Student: The target is an EVE domain-containing protein from Caldiarchaeum subterraneum.

Target sequence: MGFWIFVVKDHVHGKEVIPAGAIASERVKHGFWLVSSRIAAMKELAEGGSAIFFSTGSEGRLFIGEGVFSQPPMPITDEMRFHIKGYPSEKLTHFIKLDMARLWTTPIKLEEVLENLSFIKNKLRWYGYFRGSVRKIPEQDYQYLVSAASSQS

Starting minibinder: MSELDREFAKLPARHQRIYREIEEIVRRAKDFADFRRRLRRRGLRKKLRKIADNPAAVAVYRAMLRRLARR

Here is the predicted structure of the unmutated complex.
Amino acid sequence: MGFWIFVVKDHVHGKEVIPAGAIASERVKHGFWLVSSRIAAMKELAEGGSAIFFSTGSEGRLFIGEGVFSQPPMPITDEMRFHIKGYPSEKLTHFIKLDMARLWTTPIKLEEVLENLSFIKNKLRWYGYFRGSVRKIPEQDYQYLVSAASSQS
Amino acid sequence: MSELDREFAKLPARHQRIYREIEEIVRRAKDFADFRRRLRRRGLRKKLRKIADNPAAVAVYRAMLRRLARR
């Protein structure tokens, strides 16, 4: 069972921009996340885990919530693509049902915690660590972020 | 087990009843697939979603899943 960052970005459709926070709010409300990743990461995700939600886009770079999952990623069907808000924002291929999910009352700005995150070894190139939809992280970074979120609420 | 027990004791009584059911499933389940099946059969997913806005509830559930994964 692993620890992860799940990334959400603004969705741009024509002239309209759906903010990453609104997309994340819909996902958390309905208890799922959307991911696309390499086969190796998909296999690890299938073992269950815990995730921190990270948003980027017009609202800035924020750690915004957490979730716990015990079900493997499942392929998104064509029918599901018509019913998911912000879909398909990133050509995402799979959904993960979340057993529990919440948004934090006060999001954590990346800039406030960047120096404390061990998985970001090159602080000047932090953006590379959030390029994909999922990123495996050490338990210590997961616990640090959850603890930081609890201290702000 | 003292820290998990202290976090559990802080939960409202309704939350505690839900986690007692989940704890029983964790003890009996052979693996995650069996755990998921038992959780679905009892309708506990919907109950977990309703209490997920409580950070202590999320932490307790995460700890229970980790216990299952380590067996």

All structures and binding outcomes here are computed predictions, not assay results.

Does the candidate with V to L at binder position 60 bind less well than the starting design?

Tutor: No, it is predicted to bind about as well. Neither side chain at this helix 5 position makes lasting contact with the target, so the extra carbon seems to gain nothing. The starting design remains the current lead.

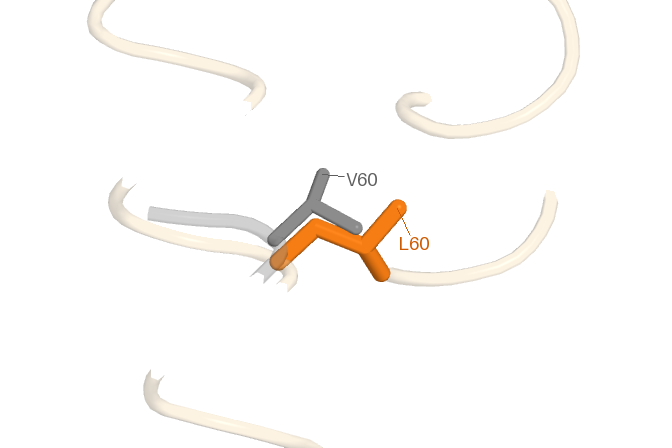
V to L at position 60, with the old side chain gray and the new one orange; target residues, blue in close-ups, are too distant to appear. Here and below, any dashes link polar atoms that lie close in one sampled model; the discussion ignores those that don't recur across predictions.

Student: Give me a call on P to G at position 55: keep, cut, or indifferent?

Tutor: Keep; predicted binding improves. Proline in helix 5 rests against target R102, whereas glycine only grazes it. Reduced contact doesn't explain the gain, though a freer backbone may help the helix settle. This becomes the current lead.

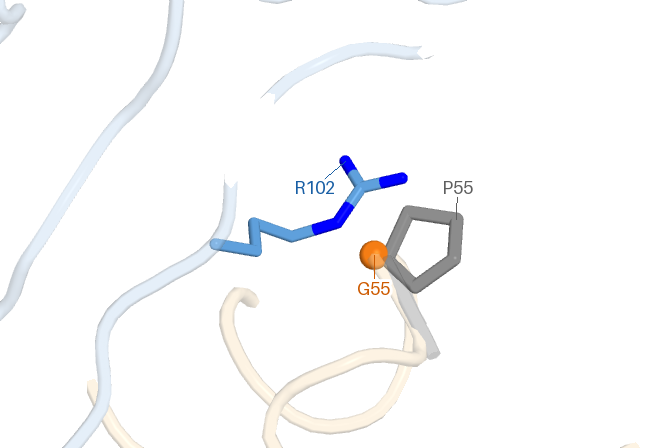
P to G at position 55, beside target R102.

Student: Do Q to R at position 16 and F to R at position 32 undermine what the current lead does well?

Tutor: No, they are predicted to build on it, and both carry forward. Position 16 in helix 2 has no stable target contact either way. In helix 3, F32 only brushes target M1 and E47, while R32 lies against target E47 and S70 and hydrogen-bonds to their backbones and that of A46. Arginine can donate to backbone carbonyls, which phenylalanine cannot, so it is the likelier contributor, but neither substitution is tested alone.

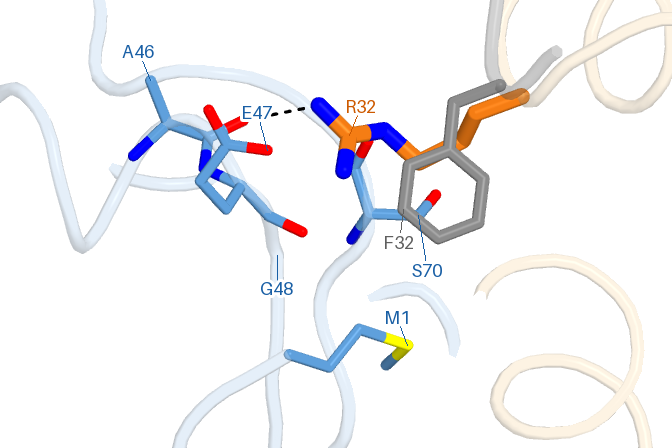
F to R at position 32, with target M1, A46, E47 and S70.

Student: Up, down, or flat: how does R to Q at position 66 affect binding?

Tutor: Flat, by prediction. This helix 5 residue trades a salt bridge with target E139 for glancing contact with target M1, F3 and E139. Binder R32 loses its bond to target A46, while binder R45 gains a salt bridge with target D99, which may compensate. The current lead stays.

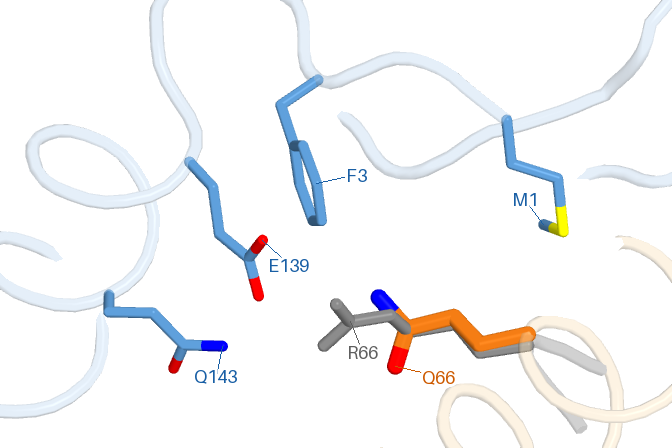
R to Q at position 66, with target M1, F3 and E139.

Student: Verdict on R to E at position 36 with L to Y at position 65?

Tutor: Strongly detrimental in the prediction, so neither is kept. In the current lead, R36 in helix 3 hydrogen-bonds to the target's S70 backbone and leans on Q71, while L65 in helix 5 sits against target M1 and S70. Glutamate cannot donate that bond, and tyrosine may be too bulky, but the candidate has no reliable bound arrangement to inspect.

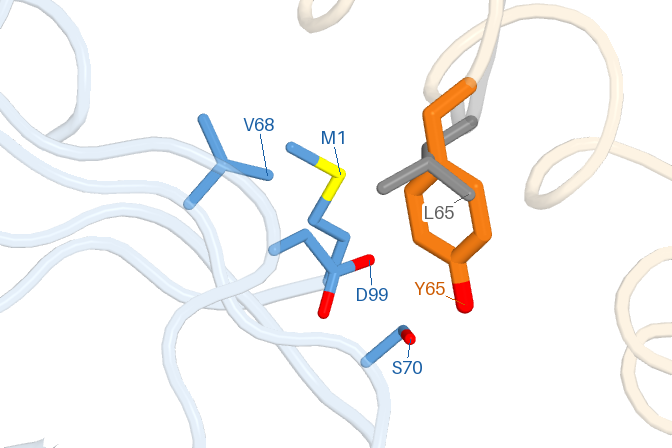
L to Y at position 65, with target M1, V68, S70 and D99.

Student: With R to G at position 45 and R to K at position 62, does the candidate bind less well than the current lead?

Tutor: Yes, predicted binding is much weaker, and both are dropped. R45 in helix 4 sits near the like-charged target K97; glycine leaves the interface. R62 in helix 5 packs against and hydrogen-bonds to target Y142. Lysine keeps the bond and swaps that packing for contact with target V68 and a salt bridge to E66. These contacts hardly explain the fall; glycine may destabilize helix 4.

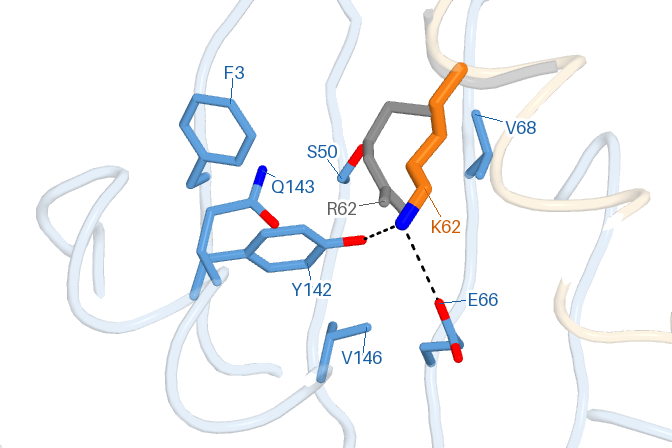
R to K at position 62, with target E66, V68 and Y142.

Student: Keep, cut, or indifferent: D to G at position 53, V to L at position 58 and Y to W at position 61?

Tutor: Cut; predicted binding worsens greatly, with no trustworthy placement on the target. The current lead's loop residue D53 only skims target R102. In helix 5, V58 fits against target E66 and M100, and Y61 covers target V68, D99 and M100, hydrogen-bonding to D99. Larger side chains may crowd this patch, and tryptophan lacks tyrosine's hydroxyl, but the effects cannot be separated.

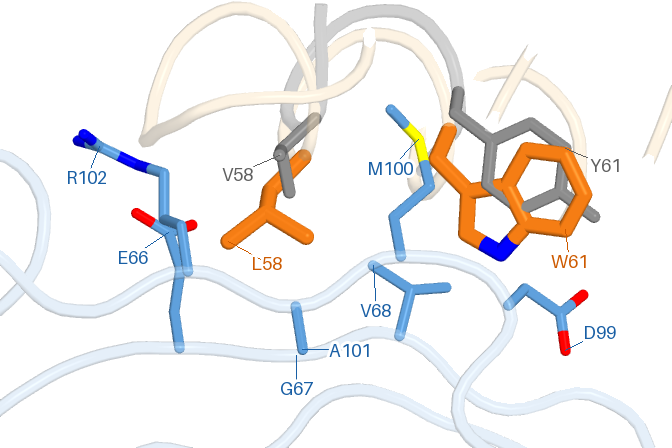
V to L at position 58 and Y to W at position 61, laid onto the current lead's pose, with target E66, V68, D99 and M100.

Student: Does L to F at position 48 undermine the current lead?

Tutor: Yes, severely, according to the prediction, so leucine stays. From helix 4, L48 meets target M100, a good hydrophobic pairing. With phenylalanine, no convincing complex emerges. The ring is also hydrophobic, so its size or shape is probably the problem.

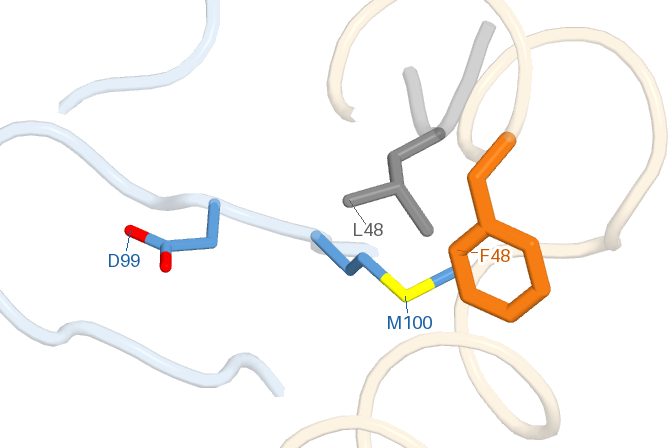
L to F at position 48, laid onto the current lead's pose, with target D99 and M100.

Student: Up, down, or flat for V to A at position 58 with L to M at position 65?

Tutor: Predicted binding is far down, and neither is kept. Alanine would shorten the reach toward target E66 and M100, and methionine would put a more flexible chain against target M1 and S70. Either could loosen helix 5's fit, but the placement is too uncertain to show new contacts.

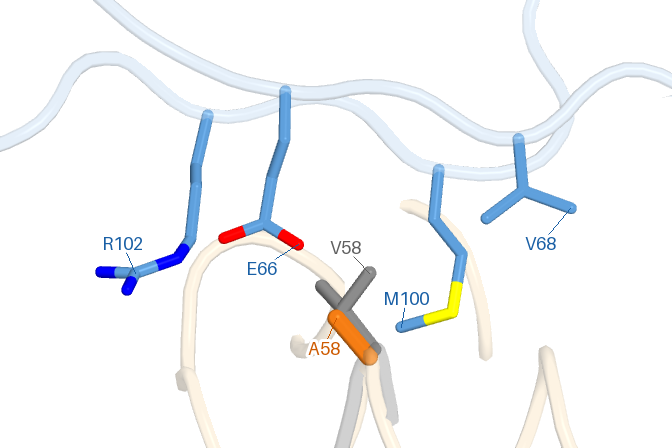
V to A at position 58, laid onto the current lead's pose, with target E66, V68, M100 and R102.

Student: Verdict on A to L at position 13, E to Y at position 23 and R to E at position 36?

Tutor: Highly detrimental to predicted binding; the current lead stands. Positions 13 and 23 in helix 2 remain outside the interface. E36 loses arginine's bond to the target's S70 backbone and scarcely reaches Q71. Elsewhere, binder V58 leaves target M100, and binder R45 pairs with target D99 as binder R40 replaces it near target K97. Both candidates carrying E36 fare badly, suggesting that arginine's bond matters, though neither isolates it.

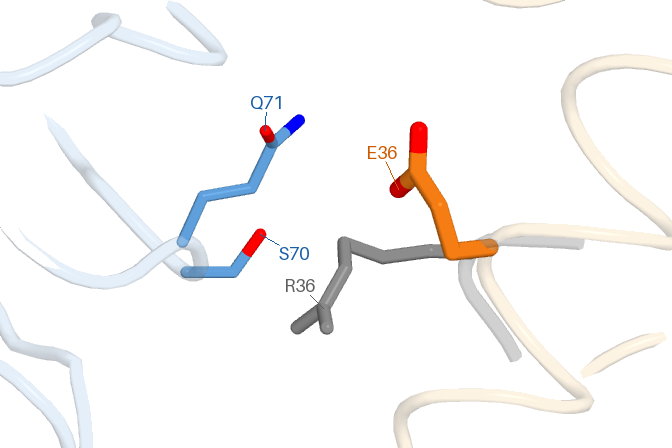
R to E at position 36, with target S70 and Q71.

Student: Does the candidate with only V to A at position 58 bind less well than the current lead?

Tutor: Yes, it is predicted to bind far less well, with no dependable bound position. Valine stays. Its two additional methyl groups probably fill space against target E66 and M100. This substitution could account for the earlier loss alongside M65, leaving methionine's own effect unknown.

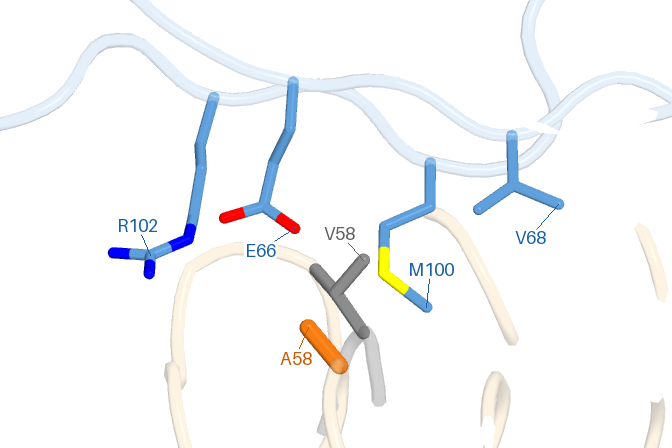
V to A at position 58, with target E66, V68, M100 and R102.

Student: Your call on R to A at position 28, A to L at position 63 and R to Q at position 66?

Tutor: Keep; predicted binding improves greatly, making this the current lead. Position 28 in helix 2 and position 63 in helix 5 have no persistent target contact before or after. Q66 gives up the salt bridge to target E139 and just brushes M1 and F3, so contacts don't explain the gain. Q66 alone is neutral, which points to the other two or the combination, perhaps acting through the binder's own fold.

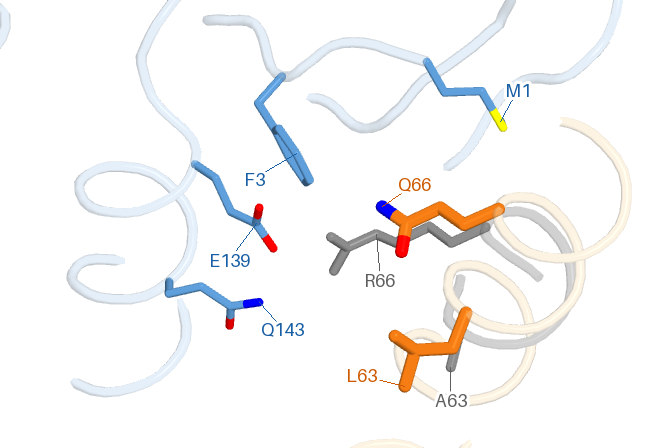
R to Q at position 66 and A to L at position 63, with target M1, F3, E139 and Q143.

Student: Do K to R at position 30, V to L at position 60 and L to Q at position 65 undermine the current lead?

Tutor: Yes, they weaken predicted binding and are dropped. Loop position 30 and position 60 stay clear of the target. Q65 keeps leucine's contact with target M1 but loses S70. Binder R36 gains a hydrogen bond to target S70, yet R32 loses its bonds to target A46 and S70, and V58 slips off target M100. A polar amide may fill leucine's place poorly.

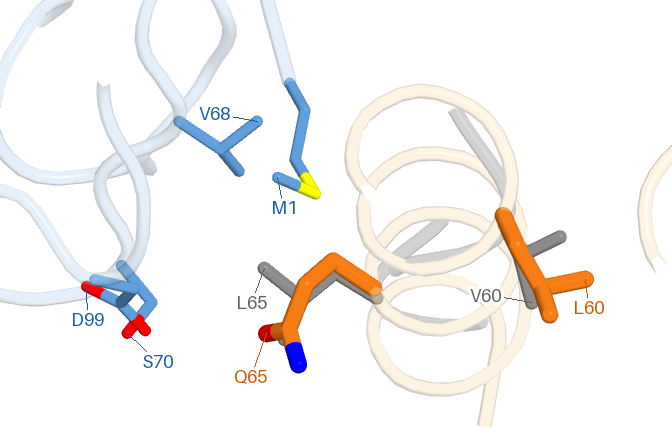
L to Q at position 65 and V to L at position 60, with target M1, V68 and S70.

Student: Up, down, or flat for A to P at position 13, N to D at position 54 and L to Q at position 65?

Tutor: Sharply down in the prediction, so none is kept. Q65 again holds only target M1, and binder R32 loses its bond to target A46 and its packing against E47. Position 13 stays off the target, and loop position 54 grazes target R102 either way. Proline might disturb helix 2, or aspartate the loop.

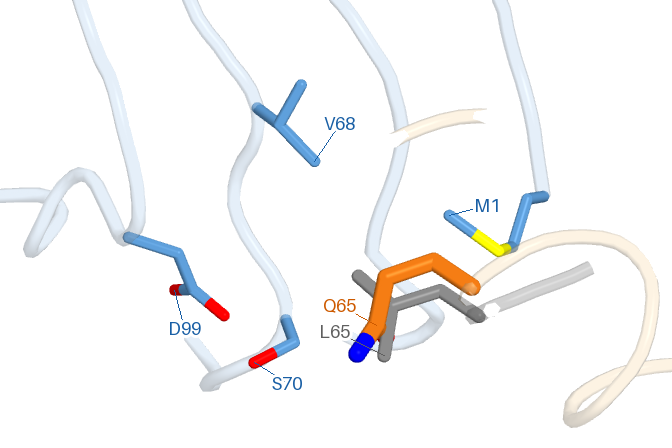
L to Q at position 65, with target M1, V68, S70 and D99.

Student: Verdict on I to V at position 22, K to R at position 30 and L to Q at position 65?

Tutor: Detrimental, as modelled; the current lead stays. Neither position 22 in helix 2 nor position 30 engages the target. Q65 loses target S70, binder R32 loses its bonds to target A46 and S70, and binder L48 leaves target M100. The recurring Q65 is suspect, though not isolated.

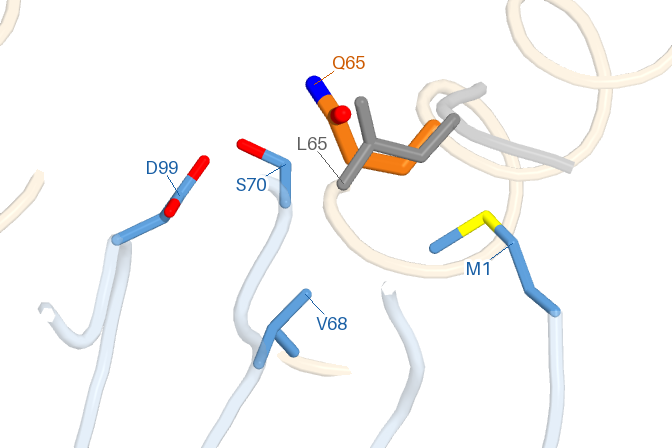
L to Q at position 65, near target M1 and S70.

Student: Is binding weaker with A to P at position 13, K to R at position 30 and L to Q at position 65?

Tutor: Yes, it is predicted to be weaker, and none carries forward. Positions 13 and 30 still lack steady contact, and Q65 retains only target M1. Binder R32 and D53 lose hydrogen bonds to target S70 and R102 respectively, and V58 loses target M100. The drop is milder than with D54 in place of R30, so P13 and Q65 probably don't explain all of that larger loss.

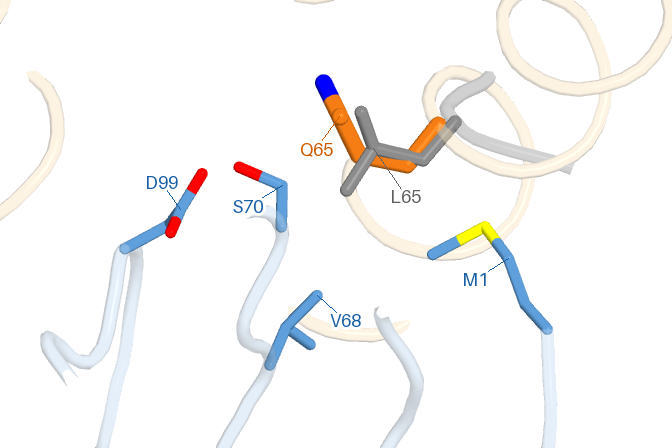
L to Q at position 65, alongside target M1, V68 and S70.

Student: Keep, cut, or indifferent: A to D at position 56 with L to Q at position 65?

Tutor: Cut; computed binding worsens greatly, and no credible complex remains. Binder A56 in helix 5 has no regular target contact, while L65 rests on target M1 and S70. Aspartate may unsettle the helix or add unfavorable charge, compounding the loss of leucine.

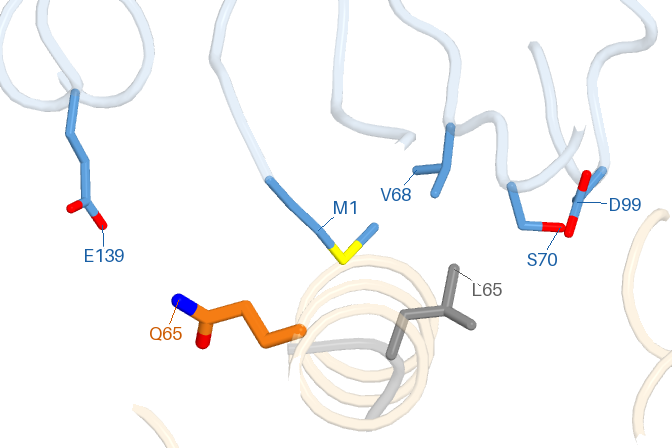
L to Q at position 65, laid onto the current lead's pose, with target M1, S70 and E139.

Student: Which design is best overall?

Tutor: The one carrying R16, A28, R32, G55, L63 and Q66. It is predicted to bind far better than the start, with a confidently modelled interface.

Final sequence: MSELDREFAKLPARHRRIYREIEEIVRAAKDRADFRRRLRRRGLRKKLRKIADNGAAVAVYRLMLQRLARR

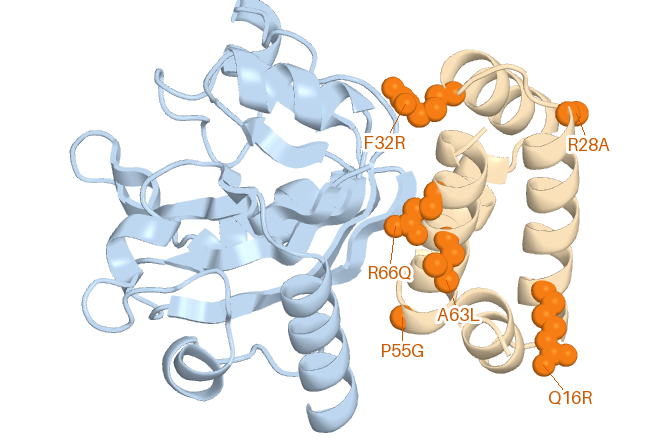
The final complex, with the target pale blue, the binder pale orange and side chains that differ from the start as orange spheres.

Student: What does this target want from a binder?

Tutor: The predictions favor a closely fitted hydrophobic patch around target M100, made by binder L48, A52, V58 and Y61, with Y61 also hydrogen-bonding to target D99. Size seems critical: phenylalanine at 48 and alanine at 58 are each very costly alone.

Around that patch, they favor arginines at 32 and 36 donating hydrogen bonds to the target's backbone, and leucine at 65 against target M1 and S70. Binder R62 also rests on target Y142, while binder E3 and the D53 backbone hydrogen-bond to target Q143 and R102 respectively.

On evidence from combined substitutions only, they disfavor glutamate at 36, glutamine or tyrosine at 65, glycine at 45 with lysine at 62, and enlarging 58 and 61 together. The better candidates preserve the central patch and vary its edges and the supporting helices.